# Shaping a Minibinder Interface with Phosphoglycerate Mutase

The starting design is a 90-residue minibinder that rests two helices against phosphoglycerate mutase from Pseudomonadota. Every structure and binding outcome described here is computed rather than measured.

Target sequence: MPAQKILVIRHAEKPEHHVTAGVDESGQPDSKSLTPRGWQRAGALVQFFAPGDHDPPPPLKRPKYLFAAYADPASDDDSKRPRQTIEPLAAHLGPASSIDDSCRKDELQKVIGKAMSADGTVLIAWEHKRIPPLAHLLVPEGEPVPNWPDDRFDMVWIFDWVGGAWHLTQVPQLLLAGDRAEPIV

Starting binder sequence: NLELFKLYKGAMGPLMRVYEEEKSEAFREEISKRLKELGEVFFKVDDSGDEKKIERAMRLAAEFLEAIKNAKTMEEKRKAIREFMRKLLQ

Predicted starting complex, target first:
Amino acid sequence: MPAQKILVIRHAEKPEHHVTAGVDESGQPDSKSLTPRGWQRAGALVQFFAPGDHDPPPPLKRPKYLFAAYADPASDDDSKRPRQTIEPLAAHLGPASSIDDSCRKDELQKVIGKAMSADGTVLIAWEHKRIPPLAHLLVPEGEPVPNWPDDRFDMVWIFDWVGGAWHLTQVPQLLLAGDRAEPIV
Amino acid sequence: NLELFKLYKGAMGPLMRVYEEEKSEAFREEISKRLKELGEVFFKVDDSGDEKKIERAMRLAAEFLEAIKNAKTMEEKRKAIREFMRKLLQ
């Protein structure tokens, strides 16, 4: 079955100035990792996208393919956070759904090309500034796409193949205290 | 290469539409396989940086888009898809 649904999220919460530190998978401080709140979101995304062995409620769907922006160890600008956001989900889904992190954050055509050619539902975890350009590669030319705000970690952008074109809708995560239901505009 | 990506996306559109219209499960599975192969070929060609391979892939996609546009029956659409993929995979 060809790809008919692509789900896109921003990576989960990142460190802020001396308020909350990032923490790696070993529990060590790391400025390029998720904060504890970010890890809580990553954990909550497991049941959000893959409740038990079932599909989540529509318009969501259990993803088969997972993509995260590549983190070059030599880069000061790259972070582990996209992969970390969906790592607990990947572990739950099993080795057939291992994370593809082969595309850098600026290689939007490559990741979308892989996503469109996949034979199942795709989930992409990315950096928020690159999500609107990524959306423009999918939706028809001239279709409005809002910018993704700096302070939103709590939305899912859903691209569905409908009527011969990709159509964007939004689903709020509503997983942590303080999450907002309002769509990004 | 943005122009190659646009033709790849353009070629996927008709394949996905034929998939939606097709009643034969066997041919729907064939289209699913072809969609994956199409992506793999276009990604490989784009990554190669080989201008001649890129030009050939773009020409084949443009020929396919014209053929599928002019196809009047599902049988003609199936033929156009198979011919395109045969040439592309050579």

Helix 1 of the binder supplies most of the interface. Its F5 lies against target Q109, I112, M116 and L137, while binder Y8, K9 and M12 gather around target M116. Y8 hydrogen-bonds to the target backbone at G113, and K9 does so at L137 and L138. Farther along the helix, M16 and E20 meet target W161 on a strand, and Y19 covers the target's N-terminal M1 and P2. From helix 2, L35 touches target P2 and F43 touches target K110.

## 1. S32V/F43S

Under S32V/F43S, the interface is predicted to become much stronger than in the starting design. Both positions lie on helix 2. S32 only grazes target M1 and P2, whereas valine settles against M1, plausibly because a small nonpolar side chain suits methionine. At position 43, serine gives up the contact that phenylalanine makes with target K110.

The mutations arrive together, so neither can take the credit alone. Both are carried forward.

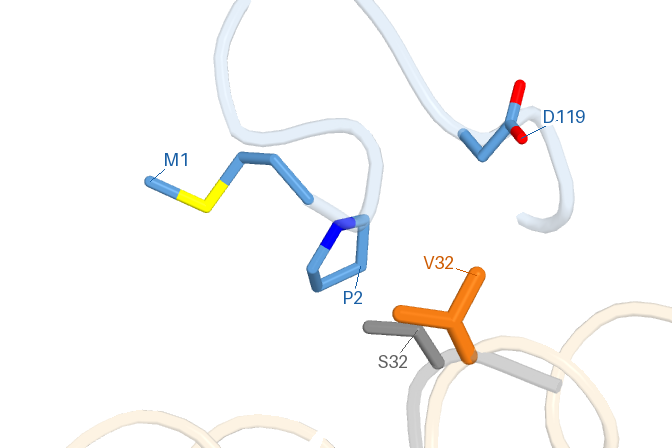
Binder S32V is shown near target M1, P2 and D119, with the old side chain gray, the new one orange and target residues blue. Here and below, any dashes link polar atoms that lie close in one sampled model; the text counts only contacts that most of the models share.

## 2. M12L/G39M

In the predictions, the M12L/G39M mutant looks like a long step backward from the best design so far. Beforehand, M12 on helix 1 rests on target M116, and G39 on helix 2 brushes target S117. The mutant cannot be placed reliably on the target, so its contacts are unknown.

Branched leucine may fit less well than flexible methionine, or a long side chain may find no room where glycine sits. Neither mutation is kept.

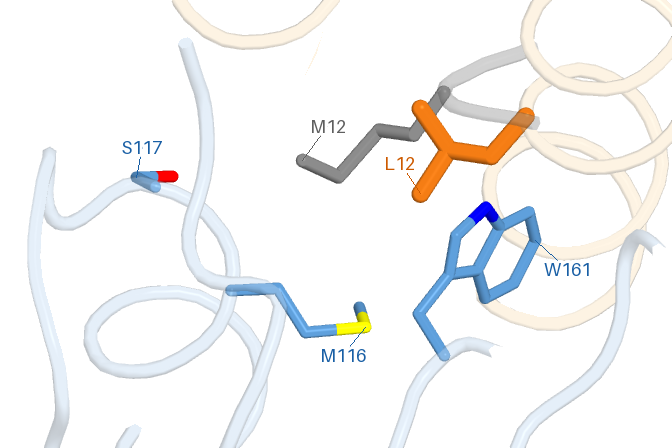
Binder M12L is shown with target M116, S117 and W161.

## 3. Y19R

Variant Y19R has much lower predicted affinity than the best design so far. Tyrosine at this helix 1 position spans target M1 and P2, but arginine retains only M1. Aromatic rings pack well against proline and methionine, and a flexible, charged side chain is probably a poor substitute. Y19 stays.

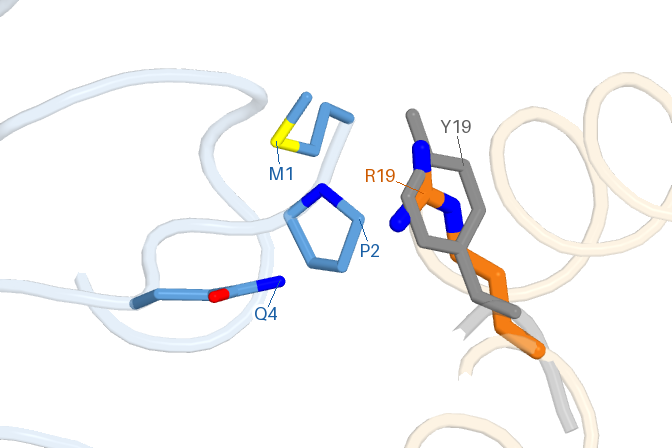
Binder Y19R is shown with target M1, P2 and Q4.

## 4. L2V/L35F

All told, the L2V/L35F variant is expected to bind far more weakly than the best design so far. L2, at the start of helix 1, lightly touches target Q109 and L137, and valine keeps only the faint Q109 contact. On helix 2, phenylalanine at position 35 meets target P2 just as leucine does. Binder D47 even gains a salt bridge to target K110.

These contacts do not explain so large a loss, though the bulkier ring may crowd its surroundings. Both mutations are discarded.

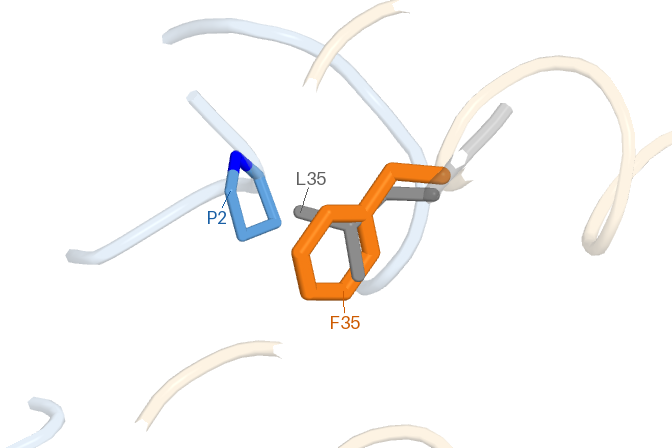
Binder L35F is shown beside target P2.

## 5. Y19E

For binding to the target, Y19E is computed to be very harmful. With glutamate replacing the ring that covers target M1 and P2, the binder has no dependable modelled position on the target.

Both a positive and a negative residue have now fared badly here. This suggests that the problem is the loss of broad, uncharged packing, whatever the sign of the new charge. The best design so far keeps Y19.

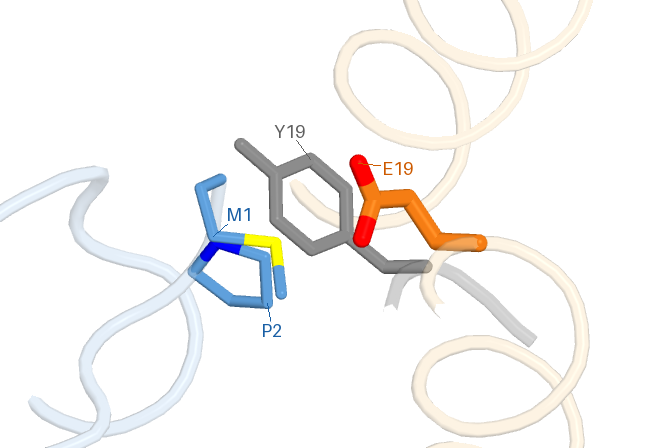
Binder Y19E is shown with target M1 and P2.

## 6. S43I

Given S43I, predicted binding rises above that of the best design so far. Serine has no lasting contact with the target, while isoleucine reaches from helix 2 to target K110 and K114. Lysine carries its charge at the end of a hydrocarbon stem, and such stems can make good partners for a nonpolar side chain.

The salt bridge between binder D47 and target K110 also forms. It may help, although design 4 shows that it does not ensure a gain. S43I is carried forward with S32V.

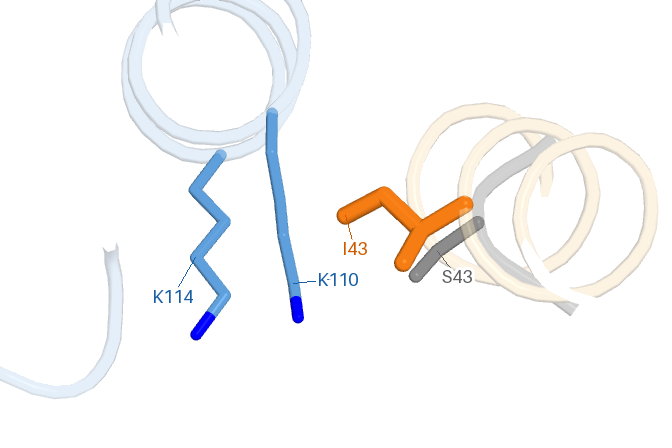
Binder S43I is shown with target K110 and K114.

## 7. F5I

Under F5I, the modelled interface becomes much weaker. Phenylalanine on helix 1 touches target Q109, I112, M116 and L137, whereas isoleucine reaches only L137.

Other contacts shift too. Binder K9 loses its packing against target M116, gaining packing on L137 and a hydrogen bond to the backbone of V139. Binder M12 leaves target S117, and binder D47 comes near the like-charged target E107. The likely reading is that the ring fills a largely hydrophobic patch and helps seat the whole binder. F5 is retained.

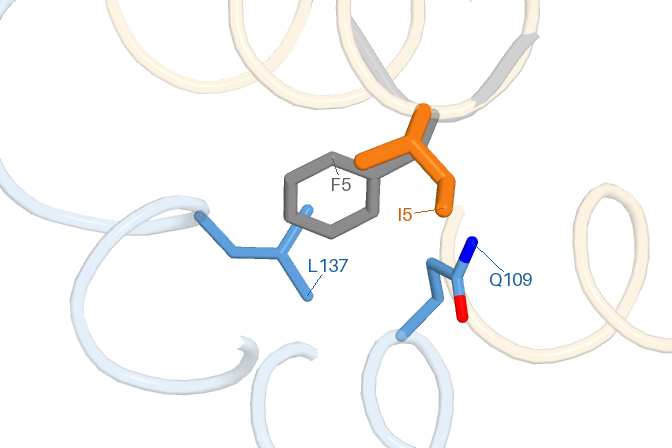
Binder F5I is shown with target Q109 and L137, with the old binder laid onto the new pose.

## 8. P14A

The P14A mutant looks like a large improvement in predicted binding. Neither proline nor alanine at this helix 1 position holds a contact with the target, so the effect appears indirect. Binder M16 gains target W166 and binder R17 gains target G164, while F5 loses target M116 and M12 loses target S117.

Proline lacks the backbone amide hydrogen that a regular helix needs, whereas alanine favors helices. A more regular helix 1 may present M16 and R17 better. P14A joins S32V and I43 in the best design so far.

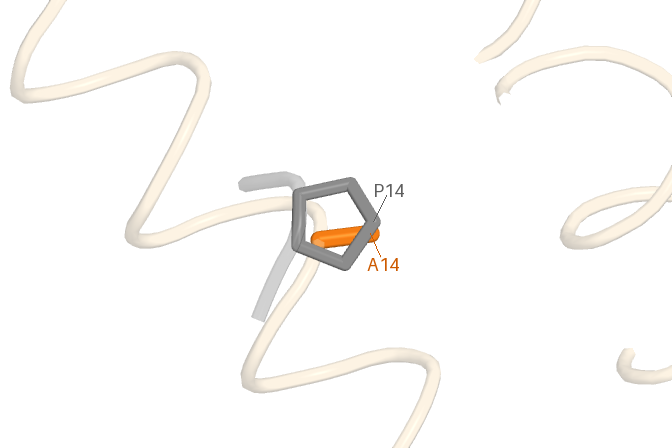
Binder P14A is shown, with no target residue close enough to be drawn.

## 9. K9V/R17Y

Against the best design so far, variant K9V/R17Y has much lower computed affinity. K9 packs against target M116 and L138 and hydrogen-bonds to the backbone of L137 and L138. Valine, short and without a side-chain donor, keeps only M116. Farther along helix 1, tyrosine loses the contact that R17 makes with target G164 and finds no stable replacement.

Either loss could matter, and this design cannot separate them. Neither mutation is kept.

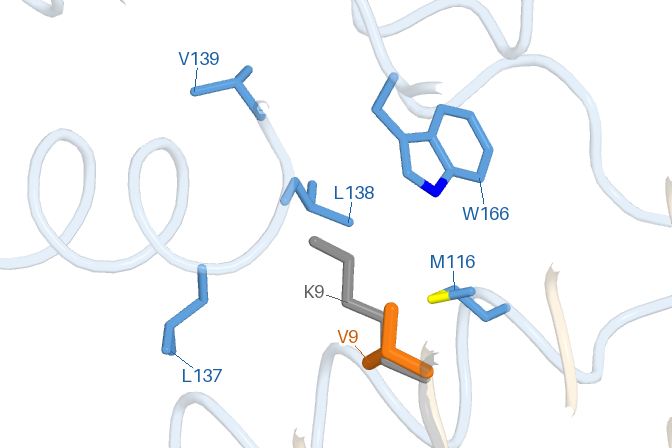
Binder K9V is shown with target M116, L137, L138, V139 and W166.

## 10. E20D

All told, the E20D variant is predicted to bind about as well as the best design so far. Aspartate is one methylene shorter than glutamate but preserves the hydrogen bond from helix 1 to target W161, and binder R17 gains packing on that tryptophan. Either carboxylate apparently serves as the acceptor. With no clear advantage to the change, E20 stays.

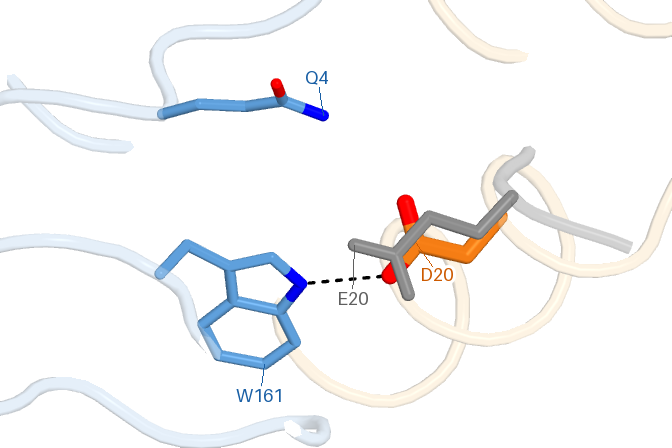
Binder E20D is shown with target Q4 and W161.

## 11. L2P

For predicted binding, L2P is harmful. Leucine skims target Q109 and L137, and proline skims only Q109. Elsewhere, binder F5 regains target M116 and binder Y8 packs and hydrogen-bonds at target G113, while binder F42 loses target Q109.

These mixed changes offer no clear cause. Both replacements tried for L2 lose the light touch on target L137, which may matter, but L2V was never tested alone. The best design so far keeps L2.

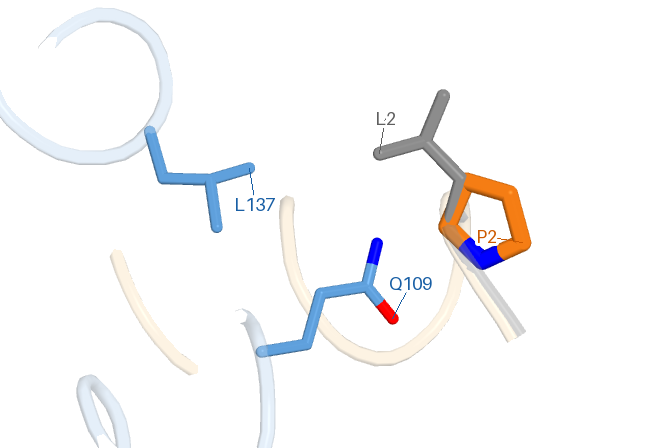
Binder L2P is shown with target Q109 and L137.

## 12. K9V/R17S

Given K9V/R17S, modelled binding drops below that of the best design so far. Valine again keeps target M116 but forfeits the packing on L138 and the backbone hydrogen bonds. Serine at position 17 exchanges the contact with target G164 for a glancing one with W161.

The loss is smaller than in design 9, suggesting that serine is tolerated better than tyrosine alongside V9. K9V is the common suspect, although it is never isolated. K9 and R17 both remain.

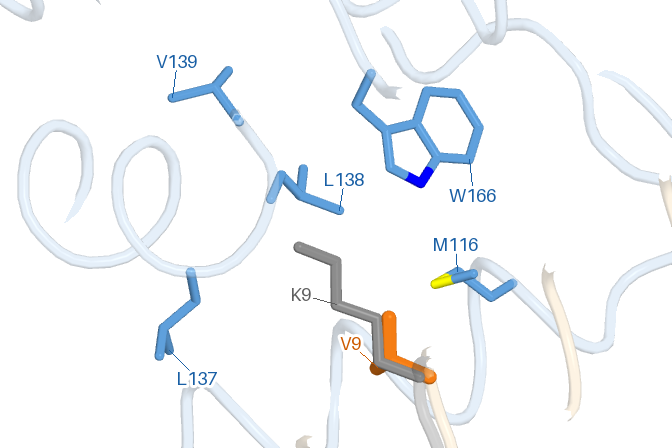
Binder K9V is shown among target M116, L137, L138, V139 and W166.

## 13. M16I

Under M16I, the interface is expected to become neither appreciably stronger nor weaker. Methionine on helix 1 lies against target W161 and W166. Isoleucine keeps W161 and trades W166 for target P2, while binder M12 gains target G113. One nonpolar contact seems to compensate for another, and the best design so far retains M16.

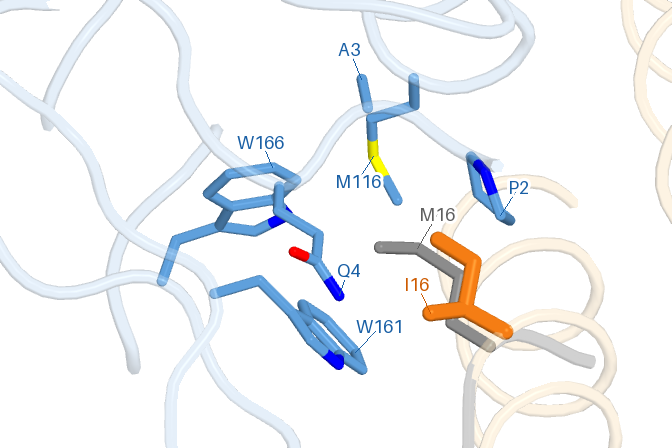
Binder M16I is shown with target P2, A3, Q4, M116, W161 and W166.

## 14. Y19L/I43Q

As modelled, the Y19L/I43Q mutant looks like a major step backward. In the best design so far, Y19 rests on target P2, and leucine meets target M1 instead. Glutamine at position 43 keeps target K114 but replaces packing on K110 with a hydrogen bond to its backbone. Binder M16 loses target W166 and F42 loses target Q109, although F5 regains target M116 and Y8 regains target G113.

The result fits a preference for a ring at position 19, but I43Q may share the blame. Both mutations are dropped.

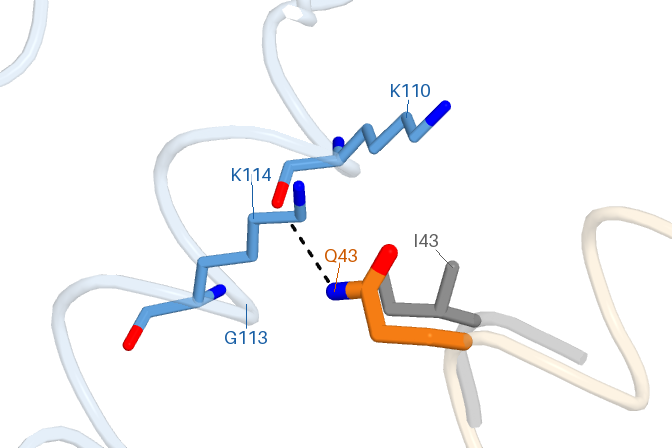
Binder I43Q is shown with target K110, G113 and K114.

## 15. Y8F/G13E

Variant Y8F/G13E has higher predicted affinity than the best design so far. In this background, neither tyrosine nor phenylalanine at position 8 has a persistent target contact. G13, also on helix 1, scarcely reaches target W161, whereas glutamate packs against it. Binder F42 loses a contact with target G113.

Glutamate may help by laying its methylene groups against the indole ring, and by favoring a helix more than glycine does. A contribution from Y8F cannot be excluded, and both mutations are kept.

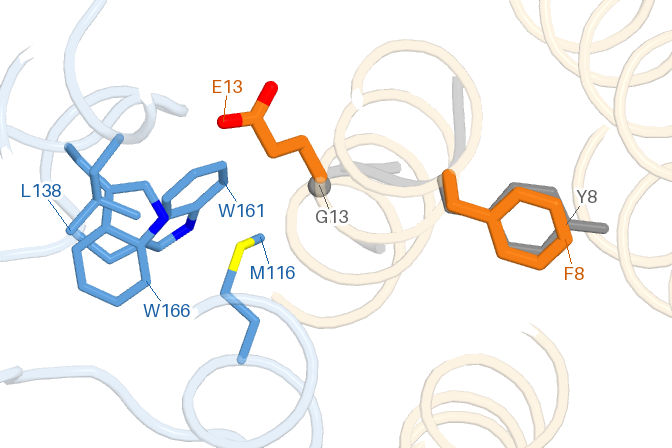
Binder G13E and Y8F are shown with target M116, L138, W161 and W166.

## What the predictions favor

Design 15 is the best overall. It differs from the start by Y8F/G13E/P14A/S32V/F43I and is predicted to bind far better, with a confidently modelled interface.

Final binder sequence: NLELFKLFKGAMEALMRVYEEEKSEAFREEIVKRLKELGEVFIKVDDSGDEKKIERAMRLAAEFLEAIKNAKTMEEKRKAIREFMRKLLQ

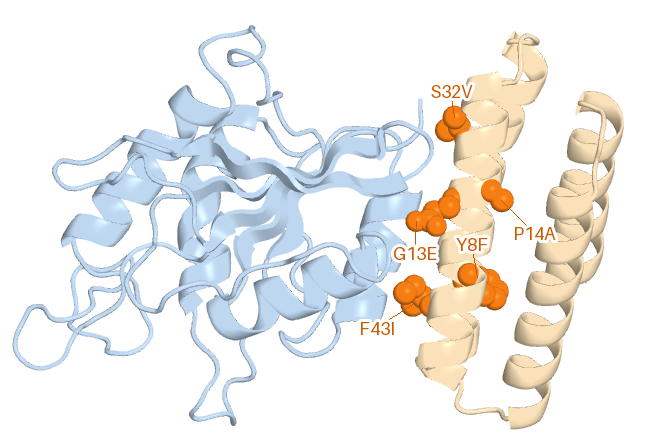
The whole final complex is shown with the target pale blue, the binder pale orange and side chains that differ from the start as orange spheres.

The predictions favor an interface carried by helix 1. Binder position 5 prefers phenylalanine against target Q109, I112 and L137, and position 19 prefers tyrosine over target M1 and P2. Binder K9 offers both a nonpolar stem and a donor for the target backbone at L138, while binder M12 covers target M116. Around target W161, the binder accepts methionine or isoleucine at 16 and either acidic residue at 20, with E13 adding packing and R17 reaching target G164.

On helix 2, the favored design places aliphatic V32 and L35 at the target's N-terminus and I43 against target K110 and K114, with binder D47 pairing with K110.

The clearest things to avoid are proline at binder position 2 or 14, a charge at 19, and the smaller isoleucine at 5. Shortening K9, adding bulk at 35 or 39, and placing leucine at 12 or 19 also accompany weaker predicted binding, though that evidence comes only from paired mutations.